An isoleucine on a surface helix is the landmark of this site on a bacterial pyridoxamine 5'-phosphate oxidase family protein. It shares the helix with a valine, a leucine and a threonine, and polar loops and strands lie alongside.

Target: MLSDAQYPAANLNPHECWKLLGGTTQGRLAVSVHNKPDIFPVEFHAQNGKILVRTPQGEMLVELTINPSVAFEANGRSETSAWTVVVQGTARELQNWSEIDTAEQKAQRPWTPTAKGSFVEIVPTGITGRRRPIYAQEDAQE

Starting minibinder, 66 residues: DREKIRQLAKVLARYYLSRVRNGKEDTDLTRFMDKFERYFSDSGFSEDEIKEILSLFLARVEAAMQ

In silico complex, binder last:
């Protein structure tokens, strides 16, 4: 009987999800207005149980101001597995310098040095994640 | 909600001006406003609310272009 690590994807608990999110900075933010979805690539930092997003995209900011209910997704991979984490939550644009400065100073990794962007904070209402094997090491050693 | 109306006008003006500054093709003001008038209507804003958003938007764009 084959192990779960070789074939079926495994659900990740929330702690594992947050740990994986903490190790990457690129993701996607999904927004919607009246059942019309959009997806935007975003730079993000996950820390303190929240997601901080930086984006230059003005259309996304319009959409999330109308409907702050969003979904966030990030993924990554190693030589032996791939993972995906989805966070549902409520988004708001950070408006004042004090909030922005706090968000920048508490980042565990520096933001990409781009000149301009807006910051959006996502407060989670749910987090799910899955991990699946890509090339199991036992198979590769055959 | 008046706070949401003001915020939308502010965000929309920033978005439009950014596109103008970056030389984007879709900077025809009438077409831009028509797009978002429809978008706000689909989002459940009333005609009066949409007029206020777009009026505040235009005021912000005009001020920025002086």
């Amino acid at each position: 009987m084959l192990s779960d690590a070789q074939y079926p994807a495994a659900n990740l608990n929330p702690h594992e999800c947050w740990k994986l999110l903490g190790g990457t900075t690129q993701g996607r933010l999904a927004v919607s207005v009246h059942n019309k979805p959009d997806i935007f690539p975003v730079e993000f930092h996950a820390q303190n149980g929240k997601i901080l997003v930086r984006t230059p995209q003005g259309e996304m900011l319009v959409e999330l101001t109308i409907n702050p209910s969003v979904a966030f997704e990030a993924n990554g991979r190693s030589e032996t597995s791939a993972w995906t984490v989805v966070v549902q939550g409520t988004a708001r644009e950070l408006q004042n310098w004090s909030e922005i400065d706090t968000a920048e100073q508490k980042a565990q990794r520096p933001w990409t040095p781009t000149a301009k962007g807006s910051f959006v904070e996502i407060v989670p209402t749910g987090i799910t994640g899955r991990r699946r094997p890509i090339y199991a090491q036992e198979d590769a050693q055959e | 909600d008046r706070e949401k109306i003001r915020q939308l006008a502010k965000v929309l003006a920033r978005y439009y001006l950014s596109r103008v500054r970056n030389g984007k093709e879709d900077t025809d003001l009438t077409r831009f406003m028509d797009k978002f008038e429809r978008y706000f209507s689909d989002s459940g804003f009333s005609e009066d609310e949409i007029k206020e958003i777009l009026s505040l938007f235009l005021a912000r764009v005009e001020a920025a272009m002086q």

Every structure here, and every gain, loss or tie in binding, is a computational estimate rather than a measurement. The binder meets the target mainly through its first two helices. All mutations are in the binder, and each mutant is compared with the working design, the best so far.

## Mutant 1

This mutant changes Val11 to Phe, Arg14 to Ile and Tyr15 to Leu, and the predicted verdict is destabilizing for binding. In the first helix, Val11 rests on target Leu61 and Val62, Arg14 forms a salt bridge with target Glu93, and Tyr15 covers target Gly58 and Glu59. The mutant has no reliable bound structure. Crowding, the lost charge or the lost ring could each be responsible.

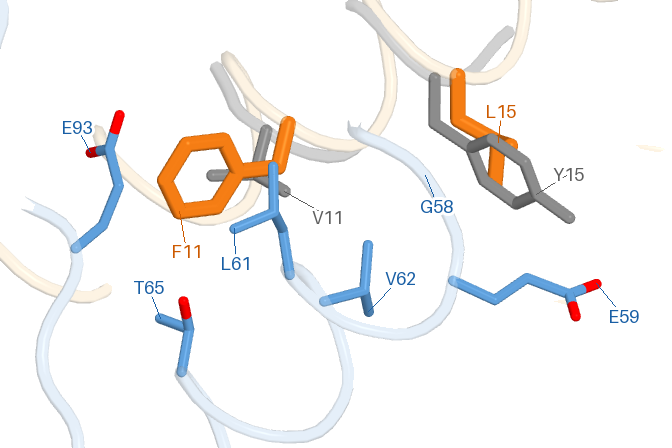
Val11 to Phe and Tyr15 to Leu near target Gly58, Glu59, Leu61 and Val62, with old side chains gray, new ones orange and target residues blue. Each close-up shows one of several predicted models, with close polar atoms joined by dashes; a bond that most other predictions lack is treated as absent in the text.

## Mutant 2

Binding after changing Asp42 to Ser is predicted to be about the same. In the second helix, Asp42 makes a backbone hydrogen bond to target His34 and a salt bridge with target Lys36. Serine keeps the bond and leans on His34 but gives up the bridge, which therefore seems to contribute little. The working design stays.

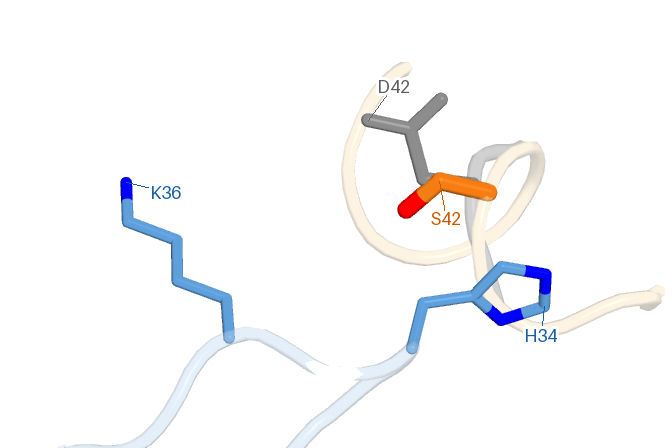
Asp42 to Ser beside target His34 and Lys36.

## Mutant 3

Applied together, Phe36 to Leu, Tyr39 to Trp and Phe45 to Trp are predicted to be detrimental to binding. Binder Phe36 sits against target Val62, Tyr39 contacts target Val33 and hydrogen-bonds to Glu63, and Phe45 reaches from a loop to target Ile66. The mutant's placement is uncertain. The larger rings may fit poorly, but no single mutation can be blamed.

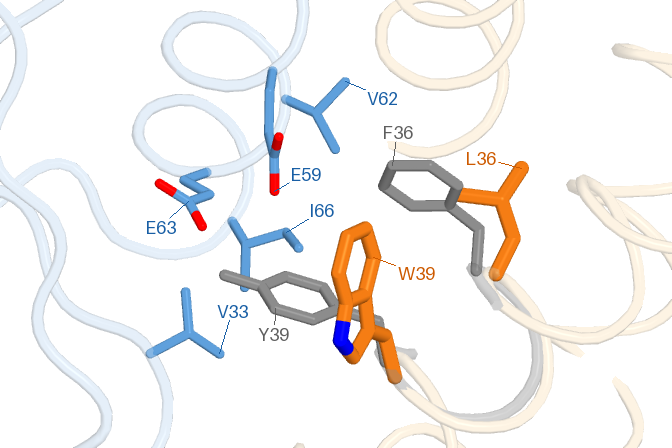
Tyr39 to Trp and Phe36 to Leu, laid onto the earlier pose near target Val33, Val62, Glu63 and Ile66.

## Mutant 4

For Leu8 to Tyr, the computed verdict is destabilizing. Leu8, in the first helix, nestles against target Thr65 and Ile66, while the tyrosine mutant finds no dependable pose. This lone change suggests that the spot suits a compact aliphatic side chain better than a long ring with a polar tip.

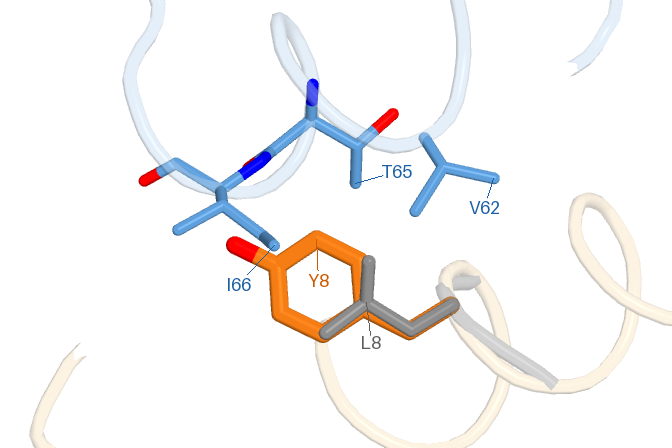
Leu8 to Tyr, laid onto the earlier pose near target Val62, Thr65 and Ile66.

## Mutant 5

Binding after changing Lys4 to Glu, Arg14 to Gly and Tyr39 to Asn is expected to be weaker. Lys4 hydrogen-bonds to the backbone of target Ile66, which glutamate is ill equipped to do. The other mutations remove the charge that pairs with target Glu93 and the ring over target Val33, and glycine may also loosen the helix. No convincing complex emerges, and the causes cannot be separated.

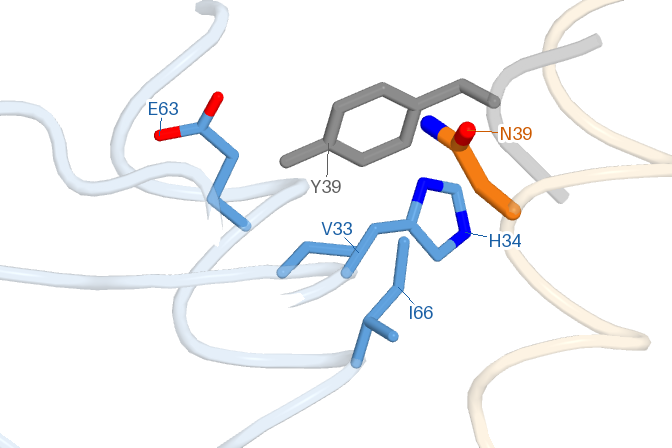
Tyr39 to Asn near target Val33, His34, Glu63 and Ile66.

## Mutant 6

Applied to this binder, Phe40 to Leu is predicted to be neutral. Phe40 presses on target Ile66 from the second helix, whereas leucine only grazes it. The salt bridge from binder Lys35 to target Glu59 also disappears. Neither loss seems costly, perhaps because binder Leu8 and Phe45 still cover Ile66. Phe40 stays in the working design.

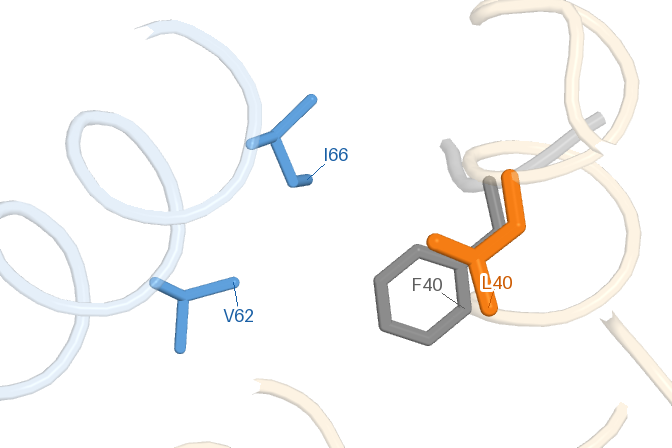
Phe40 to Leu beside target Val62 and Ile66.

## Mutant 7

The computed verdict on Asn22 to Glu is neutral. Asn22, late in the first helix, has no persistent target contact, and glutamate just brushes target Lys116. The charges are complementary but probably too loosely paired to matter, and the mutation is not kept.

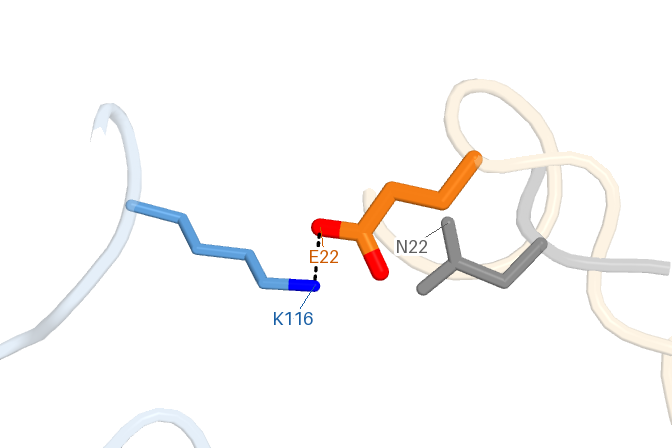
Asn22 to Glu near target Lys116.

## Mutant 8

Binding after changing Asp42 to Thr is modelled as essentially unchanged. Threonine lies against target His34 but lacks both the backbone hydrogen bond to it and the salt bridge to target Lys36. As with serine, a small neutral residue appears to serve as well as aspartate, which stays.

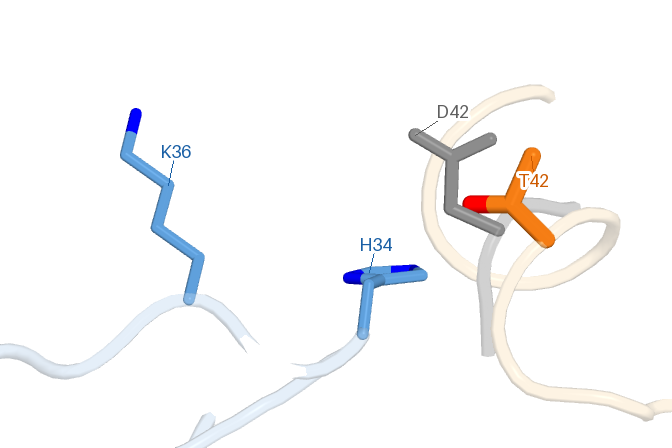
Asp42 to Thr beside target His34 and Lys36.

## Mutant 9

In combination, Leu12 to Phe, Phe36 to Leu and Asp42 to Asn are predicted to harm binding. Binder Leu12 skims target Val62 and binder Phe36 rests on it, but the mutant cannot be placed with confidence. Since position 42 tolerates other neutral residues, the reshuffled bulk around Val62 is the likelier cause, though this is untested.

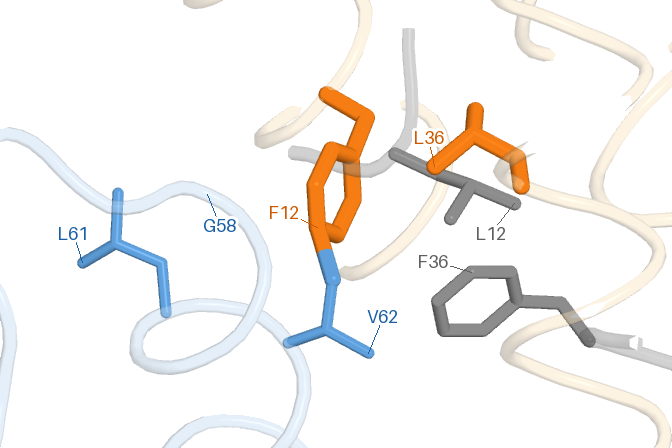
Leu12 to Phe and Phe36 to Leu near target Gly58, Leu61 and Val62.

## Mutant 10

This mutant changes Phe36 to Asp, Tyr39 to Phe and Ser43 to Ile, and is computed to destabilize binding. It puts a charge where a ring met target Val62, removes the hydroxyl available to target Glu63, and adds bulk where Ser43 makes a backbone hydrogen bond to target His34. Any of these might matter, and no trustworthy pose is available to decide.

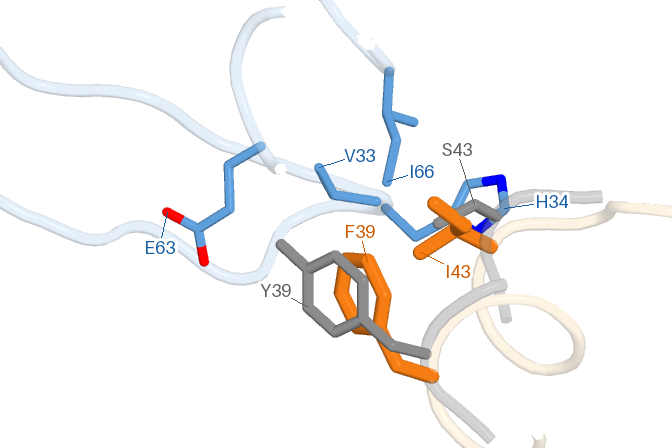
Tyr39 to Phe and Ser43 to Ile, laid onto the earlier pose near target Val33, His34, Glu63 and Ile66.

## Mutant 11

Binding after changing Tyr15 to Trp is predicted to be stronger. Tyrosine covers target Gly58 and Glu59, and tryptophan extends that coverage to Gln57 and Val62. Glycine has no side chain, so it plausibly leaves room for a broad ring to lie flat.

Binder Arg14 also gains a hydrogen bond to target Gln57, and binder Ser18 settles against the same residue. Binder Lys35 loses its bridge to target Glu59, and binder Phe36 eases away from target Val62. This mutant becomes the working design.

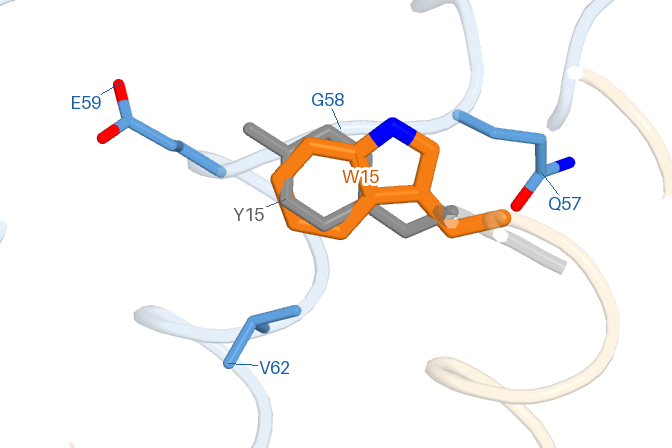
Tyr15 to Trp against target Gln57, Gly58, Glu59 and Val62.

## Mutant 12

Applied to this binder, Arg19 to Leu is predicted to be beneficial. Neither side chain makes a lasting target contact from this position in the first helix, so the contacts do not explain the gain. An effect on the binder's own packing or charge is possible. Leu19 joins the working design.

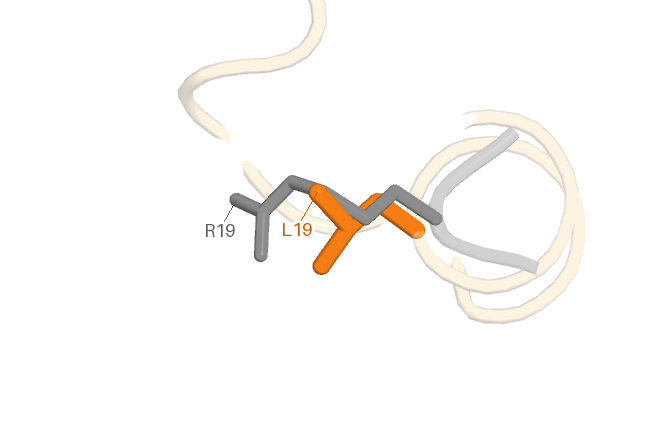
Arg19 to Leu, with no target residue close enough to be drawn.

## Mutant 13

For Ser43 to Arg, the predicted verdict is neutral. Ser43 now only skims target Val33 and His34, while the longer arginine lies against both and against target Lys36. Binder Tyr39 gains a hydrogen bond to target Glu63 but leaves Ile66, and hydrogen bonds from binder Gln7 to target Glu93 and binder Arg14 to target Ser118 are lost. The gains and losses seem to cancel, and Ser43 stays.

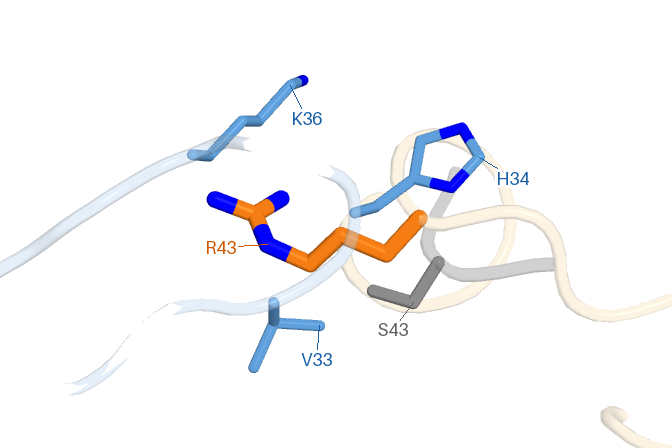
Ser43 to Arg beside target Val33, His34 and Lys36.

## Mutant 14

Binding after changing Lys4 to Leu, Phe36 to Gln and Met65 to Leu is expected to be stronger. Position 4 trades its packing and backbone hydrogen bond at target Ile66 for a nonpolar contact with target Thr65. Binder Phe36 has only a marginal contact with target Val62, and glutamine has no steady one, but binder Phe40 now reaches that valine. Binder position 65, in the third helix, has no steady target contact either way.

Binder Gln7 loses its contacts with target Thr65 and Glu93, and Arg14 its bond to target Ser118. Better nonpolar packing may outweigh these losses, but no mutation can be credited alone. All three enter the working design.

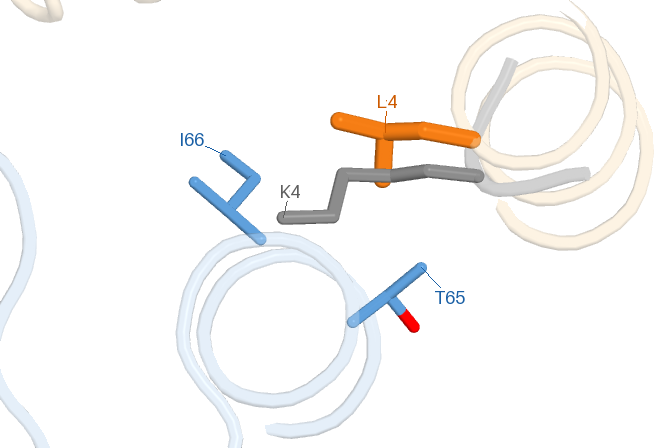
Lys4 to Leu beside target Thr65 and Ile66.

## Mutant 15

Applied together, Leu12 to Val, Trp15 to Met and Ser18 to Thr are predicted to be strongly detrimental. Leu12 lightly touches target Val62, Trp15 spans target Gln57, Gly58, Glu59 and Val62, and Ser18 meets Gln57. The mutant has no credible pose. Losing the broad ring is the leading suspect, consistent with the setback that included Leu15, although neither mutant isolates it.

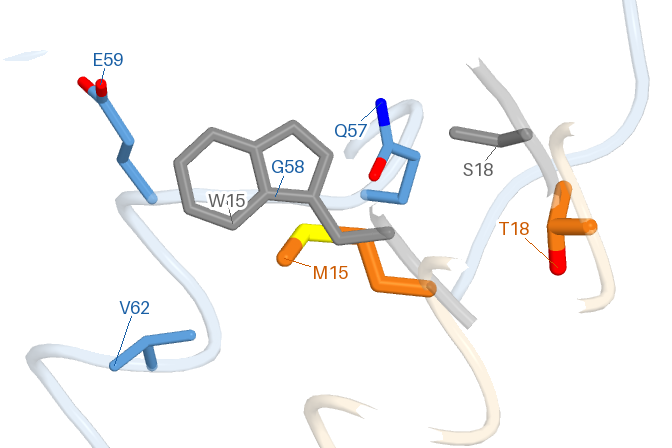
Trp15 to Met and Ser18 to Thr near target Gln57, Gly58, Glu59 and Val62.

## Mutant 16

The computed verdict on Val11 to Pro is severely destabilizing. Val11 fits against target Leu61 and Val62, and with proline the binding mode becomes uncertain. Proline cannot donate a backbone hydrogen bond and probably distorts the first helix in the middle of its binding face.

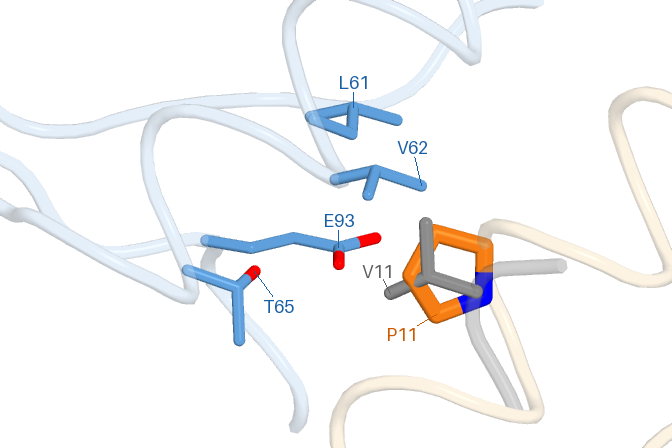
Val11 to Pro near target Leu61, Val62, Thr65 and Glu93.

## The final design

The best design is mutant 14, which carries Lys4 to Leu, Tyr15 to Trp, Arg19 to Leu, Phe36 to Gln and Met65 to Leu. It is predicted to bind far better than the start, with a confidently modelled interface.

Final sequence: DRELIRQLAKVLARWYLSLVRNGKEDTDLTRFMDKQERYFSDSGFSEDEIKEILSLFLARVEAALQ

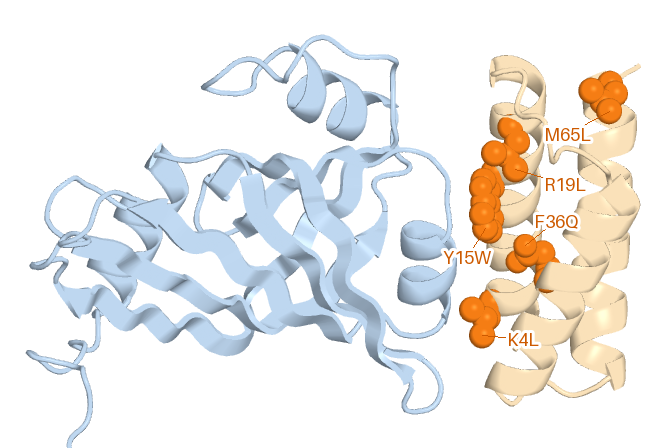
The whole final complex, with the target pale blue, the binder pale orange and side chains that differ from the start as orange spheres.

## What the target wants

The predictions favor an unbroken first helix with compact nonpolar side chains facing the target helix: Leu8 on target Thr65 and Ile66, and Val11 on target Leu61 and Val62. Leu4 adds to the cover on Thr65. At position 15 they favor a broad aromatic ring over target Gly58 and its neighbors, with tryptophan ahead of tyrosine. Binder Tyr39, Phe40 and Phe45 surround target Ile66, although leucine also serves at position 40.

At the polar edge, the final model pairs binder Arg14 with target Glu93 and Gln57, Ser18 with Gln57, and Lys10 with Gln95, though none of these contacts is tested alone. Leucine is favored over arginine at position 19 for reasons the interface does not show, and the single changes at positions 22, 42 and 43 make little predicted difference.

The predictions argue against tyrosine at position 8 and proline at position 11. With less certainty, since the mutations come in groups, they also discourage removing the ring at position 15 or the arginine at position 14, and reshaping several of the aromatic residues around target Val62 and Ile66 at once.